Designing a minibinder for a DJ-1/PfpI protein

The target is a DJ-1/PfpI domain-containing protein from Candidatus Micrarchaeum sp., possibly just one domain of it.

Target sequence: MKVLVFIPPNDFKDESLEMVKMFFDRWKVENKLTSYSKKDCVGYHGATYTPDINTNRVDPSDYDGIVLIDGKGVDTYKLYEFRPLLDLIMQFNNSGKLICAIGNATKIVARANIIKGKKIAKPEEEETRRAVVLFHGVPAEEGYAISDNIATISSYESIEQAMPEVLERIGVK

Starting binder: QNFTREEVIDKLKKYIEMAKEGKAGELTAEVLEDIKENVEEAEDDKEIADYYEMFYDEVEENQ

Computed backbone of the complex, before any changes:
């Protein structure tokens, strides 16, 4: 099992990334960082990571899915309009591979037009909630929701509850 | 029709100046500078086109 972790170039939520990495380490899930470029990405609290590969160079056949990290950088870089990321998400979805989005990163998955009829956790941000409705997702009240291969998590506070179920459903033991 | 690396960089330079004056769309001058650096370092025409698409609609609307 090898999973991509997409982080915004700036203002990604450090807590979300830290929790995801902790779970992947605990579950022994190999993972690689990706972003729209190869430059260092800096979180809200100053965590700095250099992506392993920029998203437009990813071969989707090398990976079993993607986790999308939230933050203001989703909006400032308009990552929900970054075609290579949307194309990658659609390719993973077509293969039934994991797509996991946290918080406002959910709007990237909505803009990939794959959430119609899927149960989607409500993020705190109103614009992202509107995108879920606009793209015909089914809003859920829970802190996370899993519909087929698509997992959504309302905020980093729900990652601990969500990740074991997400990983078991896609065949991680 | 794909633009060359130089053509996309020239468009970005112009749009960055517009953004500094508050005359560009939603992308800030800082973000546009980051896009320009990635176009400068792009490996092929596909990558250049990918980055151009991030600001393409704003350029077309200003014509």
């Amino acid at each position: 099992m090898k999973v991509l972790v997409f982080i915004p170039p700036n203002d990604f939520k450090d807590e979300s990334l830290e929790m995801v990495k902790m779970f992947f380490d605990r579950w022994k899930v190999e993972n690689k960082l990706t972003s729209y470029s190869k430059k260092d990405c800096v979180g809200y609290h100053g965590a700095t990571y250099t992506p392993d590969i920029n998203t437009n160079r990813v071969d989707p056949s090398d990976y079993d899915g993607i986790v999308l990290i939230d933050g203001k950088g989703v909006d400032t870089y308009k990552l929900y309009e970054f075609r290579p990321l949307l194309d990658l998400i659609m390719q993973f979805n077509n293969s039934g591979k994991l797509i996991c989005a946290i918080g406002n990163a959910t709007k990237i998955v909505a803009r990939a037009n794959i959430i119609k009829g899927k149960k989607i956790a409500k993020p705190e941000e109103e614009e992202t909630r509107r995108a879920v409705v606009l793209f015909h997702g089914v809003p859920a009240e829970e802190g996370y929701a899993i519909s087929d291969n698509i997992a959504t998590i309302s905020s980093y506070e729900s990652i601990e509850q969500a990740m074991p179920e997400v990983l078991e459903r896609i065949g991680v033991k | 029709q794909n633009f060359t690396r130089e053509e996309v960089i020239d468009k970005l330079k112009k749009y960055i100046e517009m953004a500094k004056e508050g005359k560009a769309g939603e992308l800030t001058a800082e973000v546009l500078e980051d896009i320009k650096e990635n176009v400068e370092e792009a490996e092929d025409d596909k990558e250049i086109a990918d980055y151009y698409e991030m600001f393409y609609d704003e350029v077309e609307e200003n014509q």

All structures and binding effects here are computed estimates, and none has been tested in an experiment.

Would swapping the starting binder for the D50N/V59G variant improve predicted binding? Both mutations lie in the binder's third helix, where D50 rests against target P84 and V59 has no lasting contact. Yes, the prediction improves. N50 stays against P84 and adds a hydrogen bond to target N56, while G59 remains out of contact. Binder Y51 also gains a hydrogen bond to target N54, and binder D57 a salt bridge to target K78. A neutral amide that can donate hydrogen bonds may suit this polar spot better than a carboxylate, though the two mutations cannot be separated. This variant becomes the parent sequence, the base for further rounds.

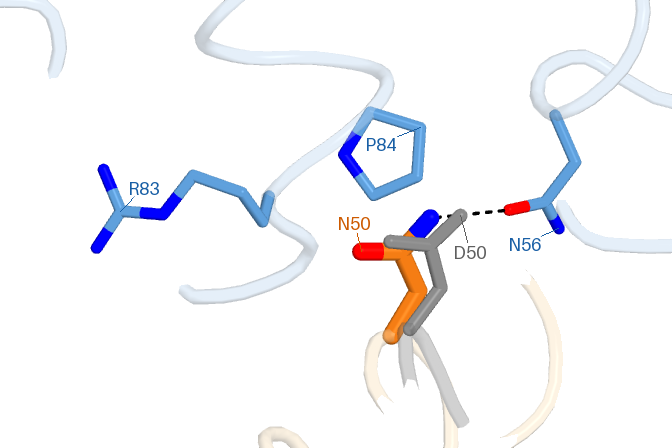
D50N beside target N56, R83 and P84, with the old side chain gray, the new one orange and the target's residues blue. Throughout, dashed lines are the polar contacts of just the one model drawn; a bond that most other predictions lack is treated as absent in the text.

Had E37L been added, would the binder be expected to hold the target more firmly? E37, in the second helix, only grazes target K39. No, less firmly, and the parent sequence stays. L37 grazes K39 too, so the contacts explain little. Perhaps a negative charge near that lysine helps even without a steady salt bridge.

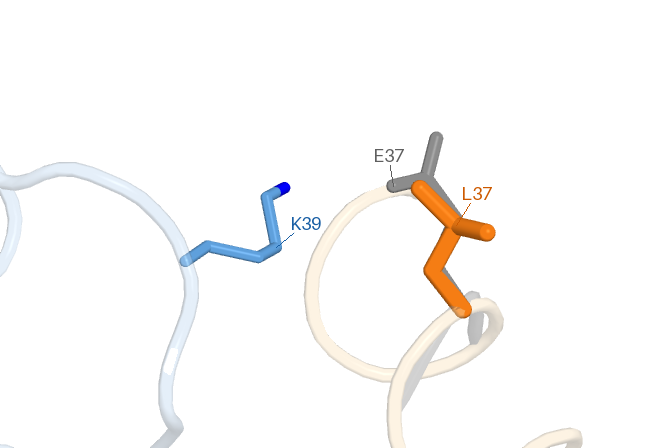
E37L with target K39.

Does N50Y/M54W/G59L strengthen the modeled hold? In this round's parent sequence, N50 meets target N56 and P84, M54 lies against target Y36 and F82, and G59 has no partner. No, predicted binding gets weaker, and the mutations are dropped. Y50 spreads over target Y36, N54, N56, F82 and P84, hydrogen bonding to N54 and the Y36 backbone. W54 extends to target Y77 and L79, and L59 stays clear. However, binder Y51 loses its own bond to the Y36 backbone, binder I35 leaves Y36, and binder E47 leaves N56. The larger rings may be displacing useful neighbors.

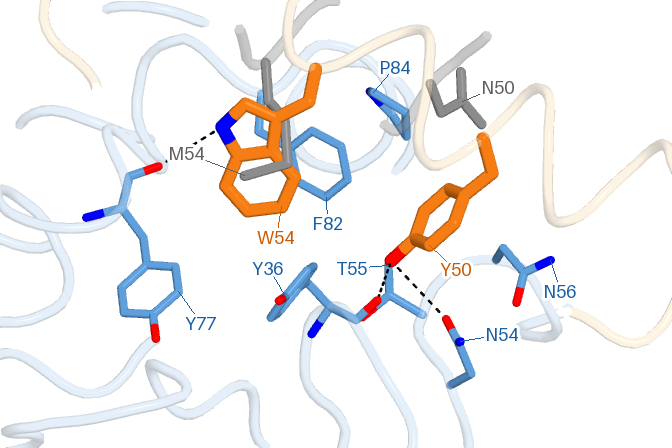
N50Y and M54W among target Y36, N54, T55, N56, Y77, F82 and P84.

Would F3L/L27Y/I48V hurt the binder's predicted grip? Of these residues only L27, in the loop before the second helix, touches the target, at K78. No, it is predicted to improve it, and all three mutations enter the parent sequence. Y27 also lies against K78, L3 and V48 stay off the target, and binder D57 loses its salt bridge to K78. An aromatic face is a plausible partner for a lysine's long chain and charged tip, but the other mutations could contribute through the binder's fold.

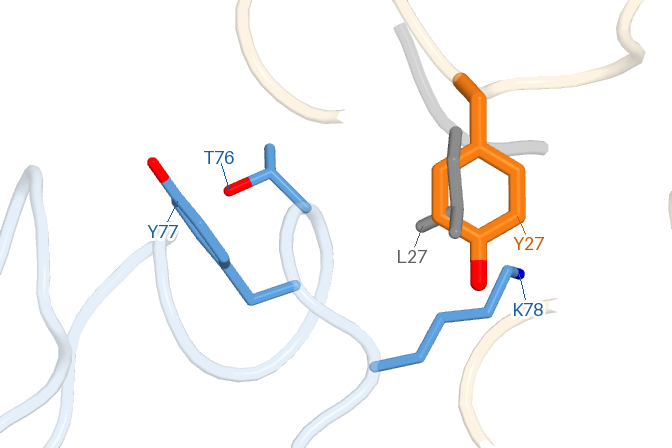
L27Y near target T76, Y77 and K78.

Should Y27F/D34F/I35E make a better or a worse binder? Y27 leans on target K78, while in the second helix D34 hydrogen bonds to target Y77 and I35 touches target Y36. A far worse one by prediction, so it is set aside. No reliable bound arrangement emerges, leaving no new contacts to inspect. Removing a hydrogen bond acceptor and putting a charge where isoleucine met an aromatic ring are both plausible causes.

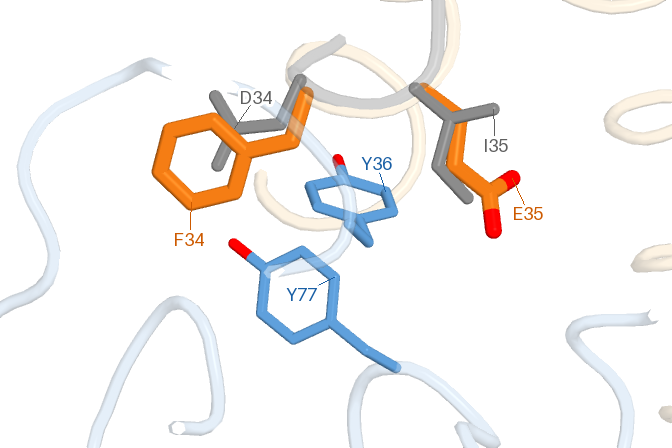
D34F and I35E laid onto the earlier design's pose, with target Y36 and Y77.

Does the Y27I/E47R variant hold on more tightly in the model? Y27 contacts target K78, and E47, in the third helix, touches target N56 and forms a salt bridge with target R57. Seemingly not; its predicted grip loosens greatly, and the parent sequence stands. The binder docks differently, with I27 out of contact and R47 meeting target N10, D11, V42 and G43. Repulsion between R47 and R57 may disfavor the original placement, although the lost ring could matter too.

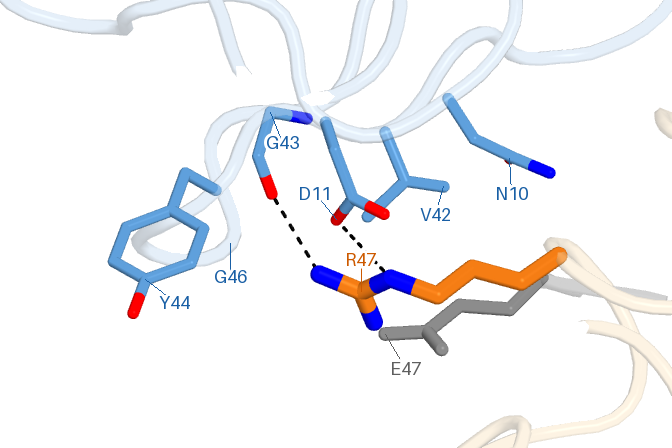
E47R, with the old binder laid onto the new pose, near target N10, D11, V42, G43, Y44 and G46.

Would replacing the parent sequence with N38F/N50Y/M54W be a predicted improvement? N38, in the second helix, hydrogen bonds to target Y36 and K39. N50 meets target N56 and P84, and M54 now touches target Y36, Y77 and F82. No, it is a large computed setback and is discarded. The model cannot place the binder with confidence. N50Y/M54W already featured in a weaker variant, and F38 cannot make asparagine's side-chain hydrogen bonds, so crowding and lost polar contacts may compound.

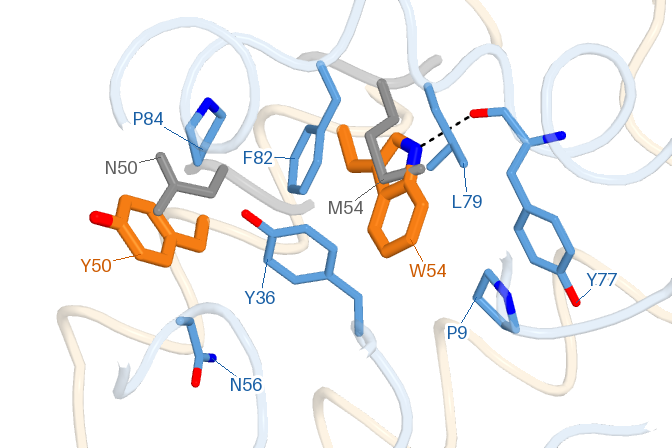
M54W and N50Y with target P9, Y36, N56, Y77, L79, F82 and P84.

With M54L, would the binder be expected to hold more firmly? M54 sits among the rings of target Y36, Y77 and F82. No, less firmly, so methionine stays. L54 keeps Y36 and F82 but misses Y77, and new contacts from binder D34 to target Y36 and binder E47 to target R57 do not compensate. Methionine's flexible, unbranched chain probably fits these rings better than branched leucine or bulky tryptophan.

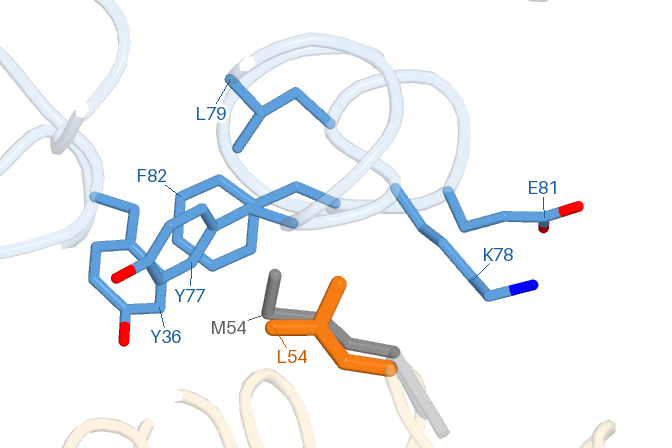
M54L among target Y36, Y77, K78, L79, E81 and F82.

Does I35D/E41P/Y51F strengthen predicted binding? I35 touches target Y36, and E41 forms a salt bridge with target K39. Y51, in the third helix, nestles against target Y36 and F82 and hydrogen bonds to N54, N56 and the Y36 backbone. No, predicted binding gets much weaker, and none is kept. No dependable complex is found. Each mutation offers a possible cause: aspartate puts charge at a nonpolar contact, proline removes a salt bridge and can distort the second helix, and phenylalanine lacks tyrosine's hydroxyl.

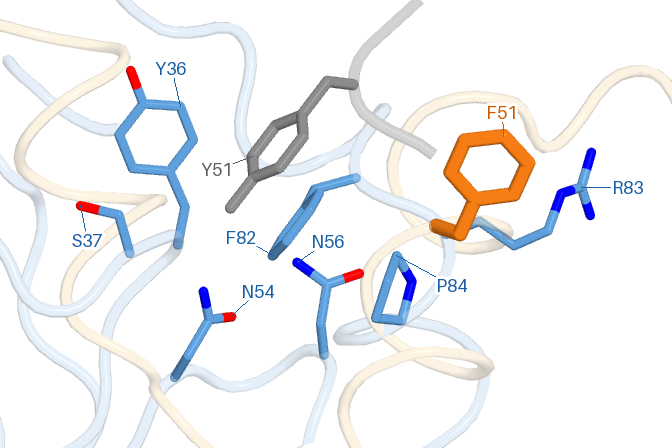
Y51F laid onto the earlier design's pose, with target Y36, S37, N54, N56, F82, R83 and P84.

Would V31A/E41Y hurt the modeled grip? Both sit in the second helix, V31 against target Y77 and E41 paired with target K39. Yes, it is predicted to weaken binding greatly, and the parent sequence is retained. A31 still reaches Y77, but Y41 finds no stable partner. Binder D34 takes up a salt bridge with K39 and leans on Y77, and the backbone of binder I35 bonds to target Y36. These gains apparently cannot replace the E41 charge pair, valine's larger nonpolar surface, or both.

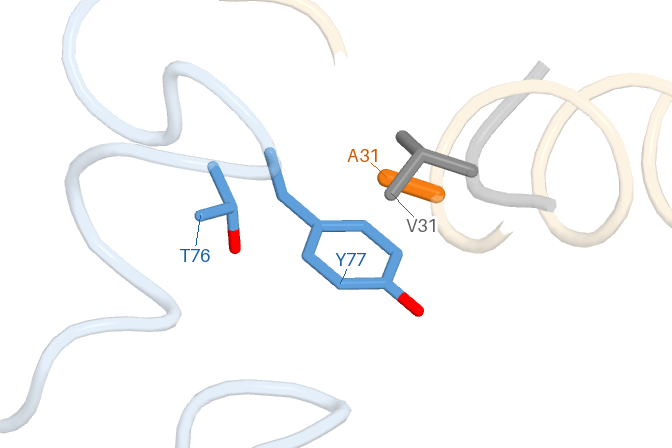
V31A beside target T76 and Y77.

Is N50Y/E53D likely to give a better or a worse binder? N50 hydrogen bonds to target N56 and touches P84, while E53, a helical turn away, forms a salt bridge with target R83. A far worse binder is predicted, and it is not carried forward. The shorter D53 lies against target F82 and P84 without that bridge. Y50 again spreads widely and bonds to the target's Y36 backbone, while binder Y51 loses its bonds to that backbone and to target N56. Seeing this exchange again suggests that the two tyrosines compete for one site, though E53D may share responsibility.

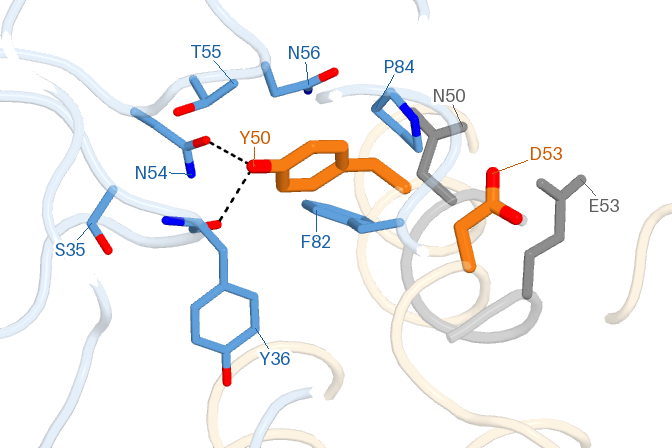
N50Y and E53D with target S35, Y36, N54, T55, N56, F82 and P84.

Does E47V/N50D hold the target more tightly in the prediction? E47 pairs with target R57, N50 touches target P84, and both contact target N56. Seemingly not; the computed grip loosens sharply, and both mutations are dropped. The binder's placement becomes too uncertain to read contacts from. Valine cannot form the salt bridge and N50D undoes part of the first round, so the target's N56 and R57 loop probably loses its preferred partners.

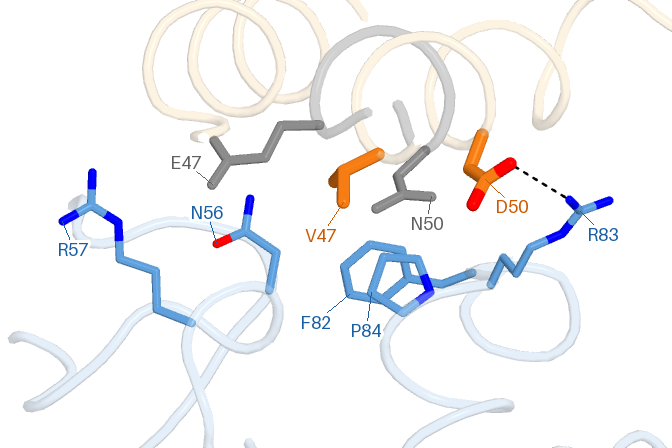
N50D and E47V near target N56, R57, F82, R83 and P84.

Would trading the parent sequence for V31M/N38T/E41F improve predicted binding? Along the second helix, V31 touches target Y77, N38 hydrogen bonds to target Y36 and K39, and E41 pairs with K39. No, the prediction shows a major setback, so the parent sequence holds. No convincing complex results. Shorter threonine and nonpolar phenylalanine may leave K39 poorly partnered, and methionine may fit Y77 less well, but their effects cannot be told apart.

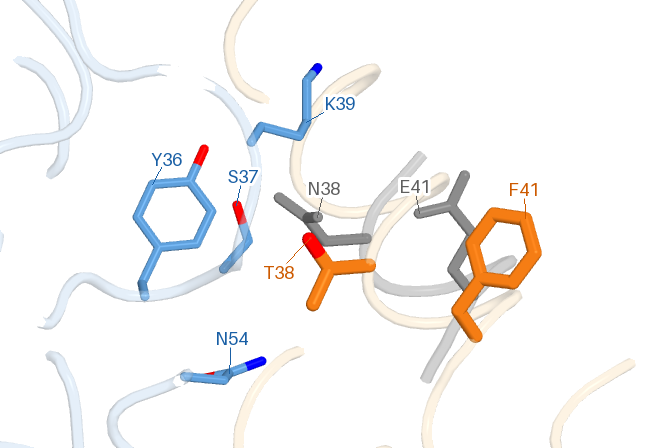
N38T and E41F with target Y36, S37, K39 and N54.

Had E58K been introduced, would the predicted hold be firmer? E58, late in the third helix, makes no persistent contact with the target. No, about as firm as before, and E58 is kept. K58 is equally unengaged, and binder D34 trades its hydrogen bond from target Y77 to Y36. This position seems to tolerate either charge.

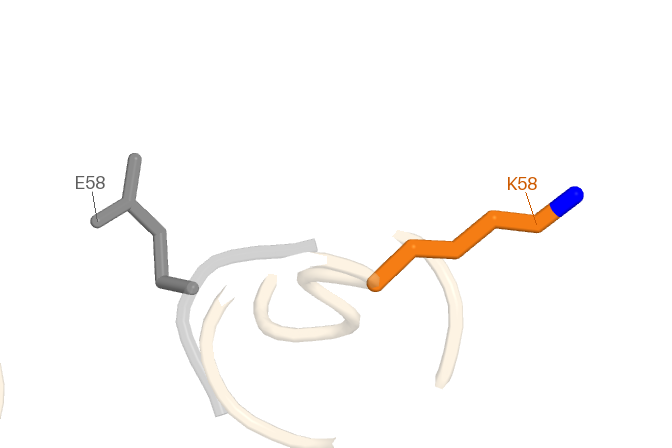
E58K, with the old binder laid onto the new pose and no target residue close enough to draw.

Does Y56K strengthen the modeled hold? Binder Y56, also in the third helix, has no regular partner on the target. Yes, it strengthens predicted binding and joins the parent sequence. K56 makes no contact either, but binder Y27 now reaches target Y77, and binder D34 switches from Y77 to Y36. That switch also accompanied E58K without benefit, so it is an unlikely explanation by itself. The effect appears indirect, perhaps a small shift in how the helices sit.

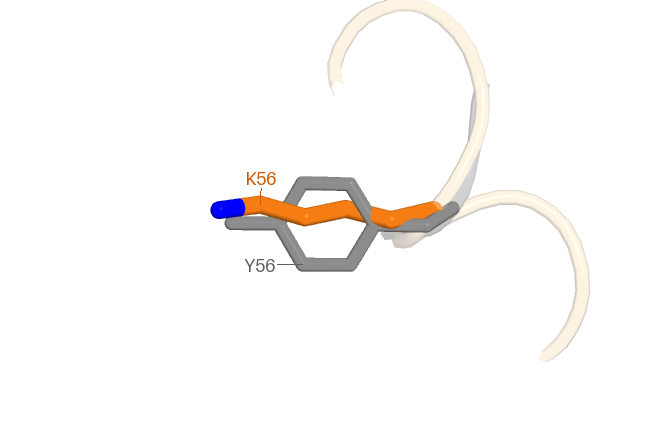
Y56K, with no target residue close enough to draw.

Would Y27L/E43K hurt the expected grip? Y27 lies against target Y77 and K78, and E43, in the loop between the second and third helices, forms a salt bridge with target R57. Yes, predicted binding weakens, and neither mutation is kept. L27 retains only K78, K43 merely brushes R57, and binder E37 and N38 lose their contacts with target K39. Binder E58 gains a salt bridge to K78, and binder D34 regains Y77. The lost ring and the like charge beside R57 could each be responsible.

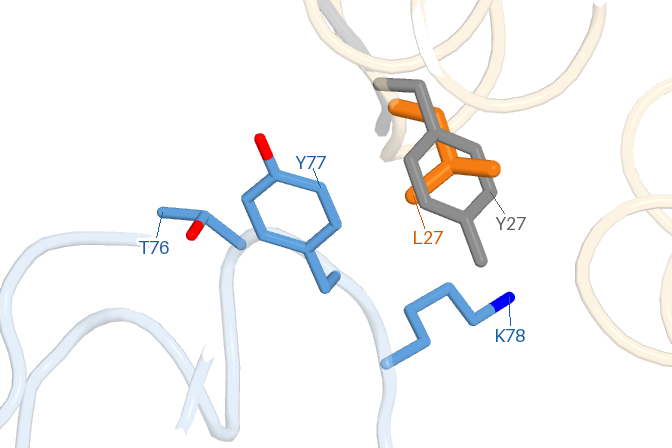
Y27L near target T76, Y77 and K78.

Should Y51Q turn this into a better or a worse binder? Y51 contacts the rings of target Y36 and F82 while hydrogen bonding to N54, N56 and the Y36 backbone. A far worse one, according to the prediction, so Y51 stays. This lone mutation leaves the model without a trustworthy complex. Glutamine can form hydrogen bonds, but probably lacks the reach and flat surface that let tyrosine serve polar and aromatic partners together.

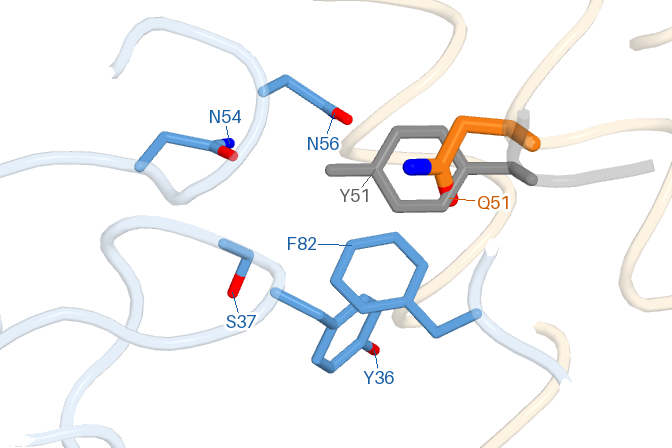
Y51Q among target Y36, S37, N54, N56 and F82.

Does the Y27F variant hold on more tightly in the model? Y27 rests against target Y77 and K78. Seemingly not; its predicted grip stays similar, and tyrosine is retained. F27 keeps both contacts, while binder D34 gains a bond to Y77 and binder E53 loses its bridge to target R83. The hydroxyl thus seems dispensable, which points to D34F or I35E as the trouble in Y27F/D34F/I35E.

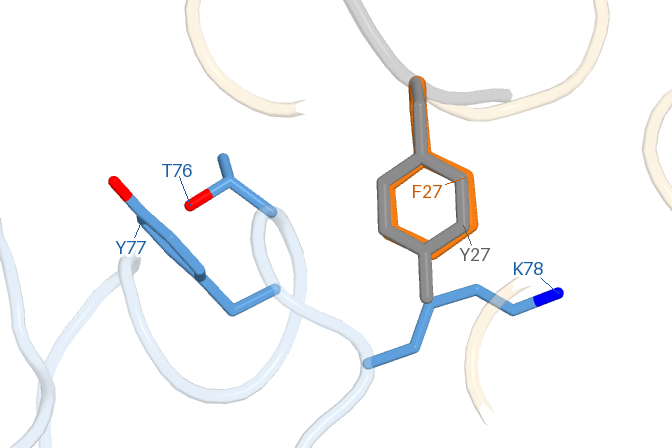
Y27F beside target T76, Y77 and K78.

The best design overall carries F3L/L27Y/I48V/D50N/Y56K/V59G. It has a confidently modeled interface and is predicted to bind far better than the starting binder.

Final binder: QNLTREEVIDKLKKYIEMAKEGKAGEYTAEVLEDIKENVEEAEDDKEVANYYEMFKDEGEENQ

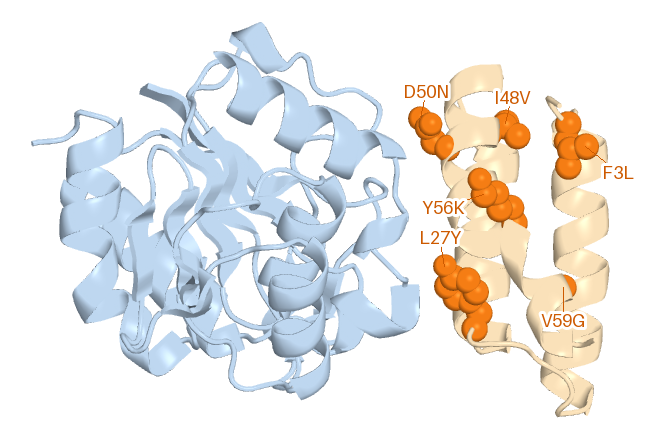
The whole final complex, with the target pale blue, the binder pale orange and side chains that differ from the start as orange spheres.

The predictions favor a binder that covers the target's Y36, Y77 and F82 with well-fitted nonpolar groups and meets the surrounding polar residues with complementary ones. The clearest preferences, from single mutations, are tyrosine at binder position 51, which also bonds to target N54 and N56, and methionine at 54. Combined mutations suggest asparagine at 50, an aromatic ring at 27 against target Y77 and K78, compact nonpolar V31 and I35, and hydrogen bonding from D34 and N38.

Around that center, the models favor acidic binder residues facing the target's positive charges: E37 and E41 toward K39, and E43 and E47 toward R57. Binder E26 pairs with target K78 but was never varied, and E53's bridge to target R83 seems less essential. Away from the interface, lysine is favored over tyrosine at binder position 56. The predictions argue against large rings at 50 and 54, negative charge at 35, positive charge facing target R57, and nonpolar replacements for the partners of target K39, even when a substitution adds contacts of its own.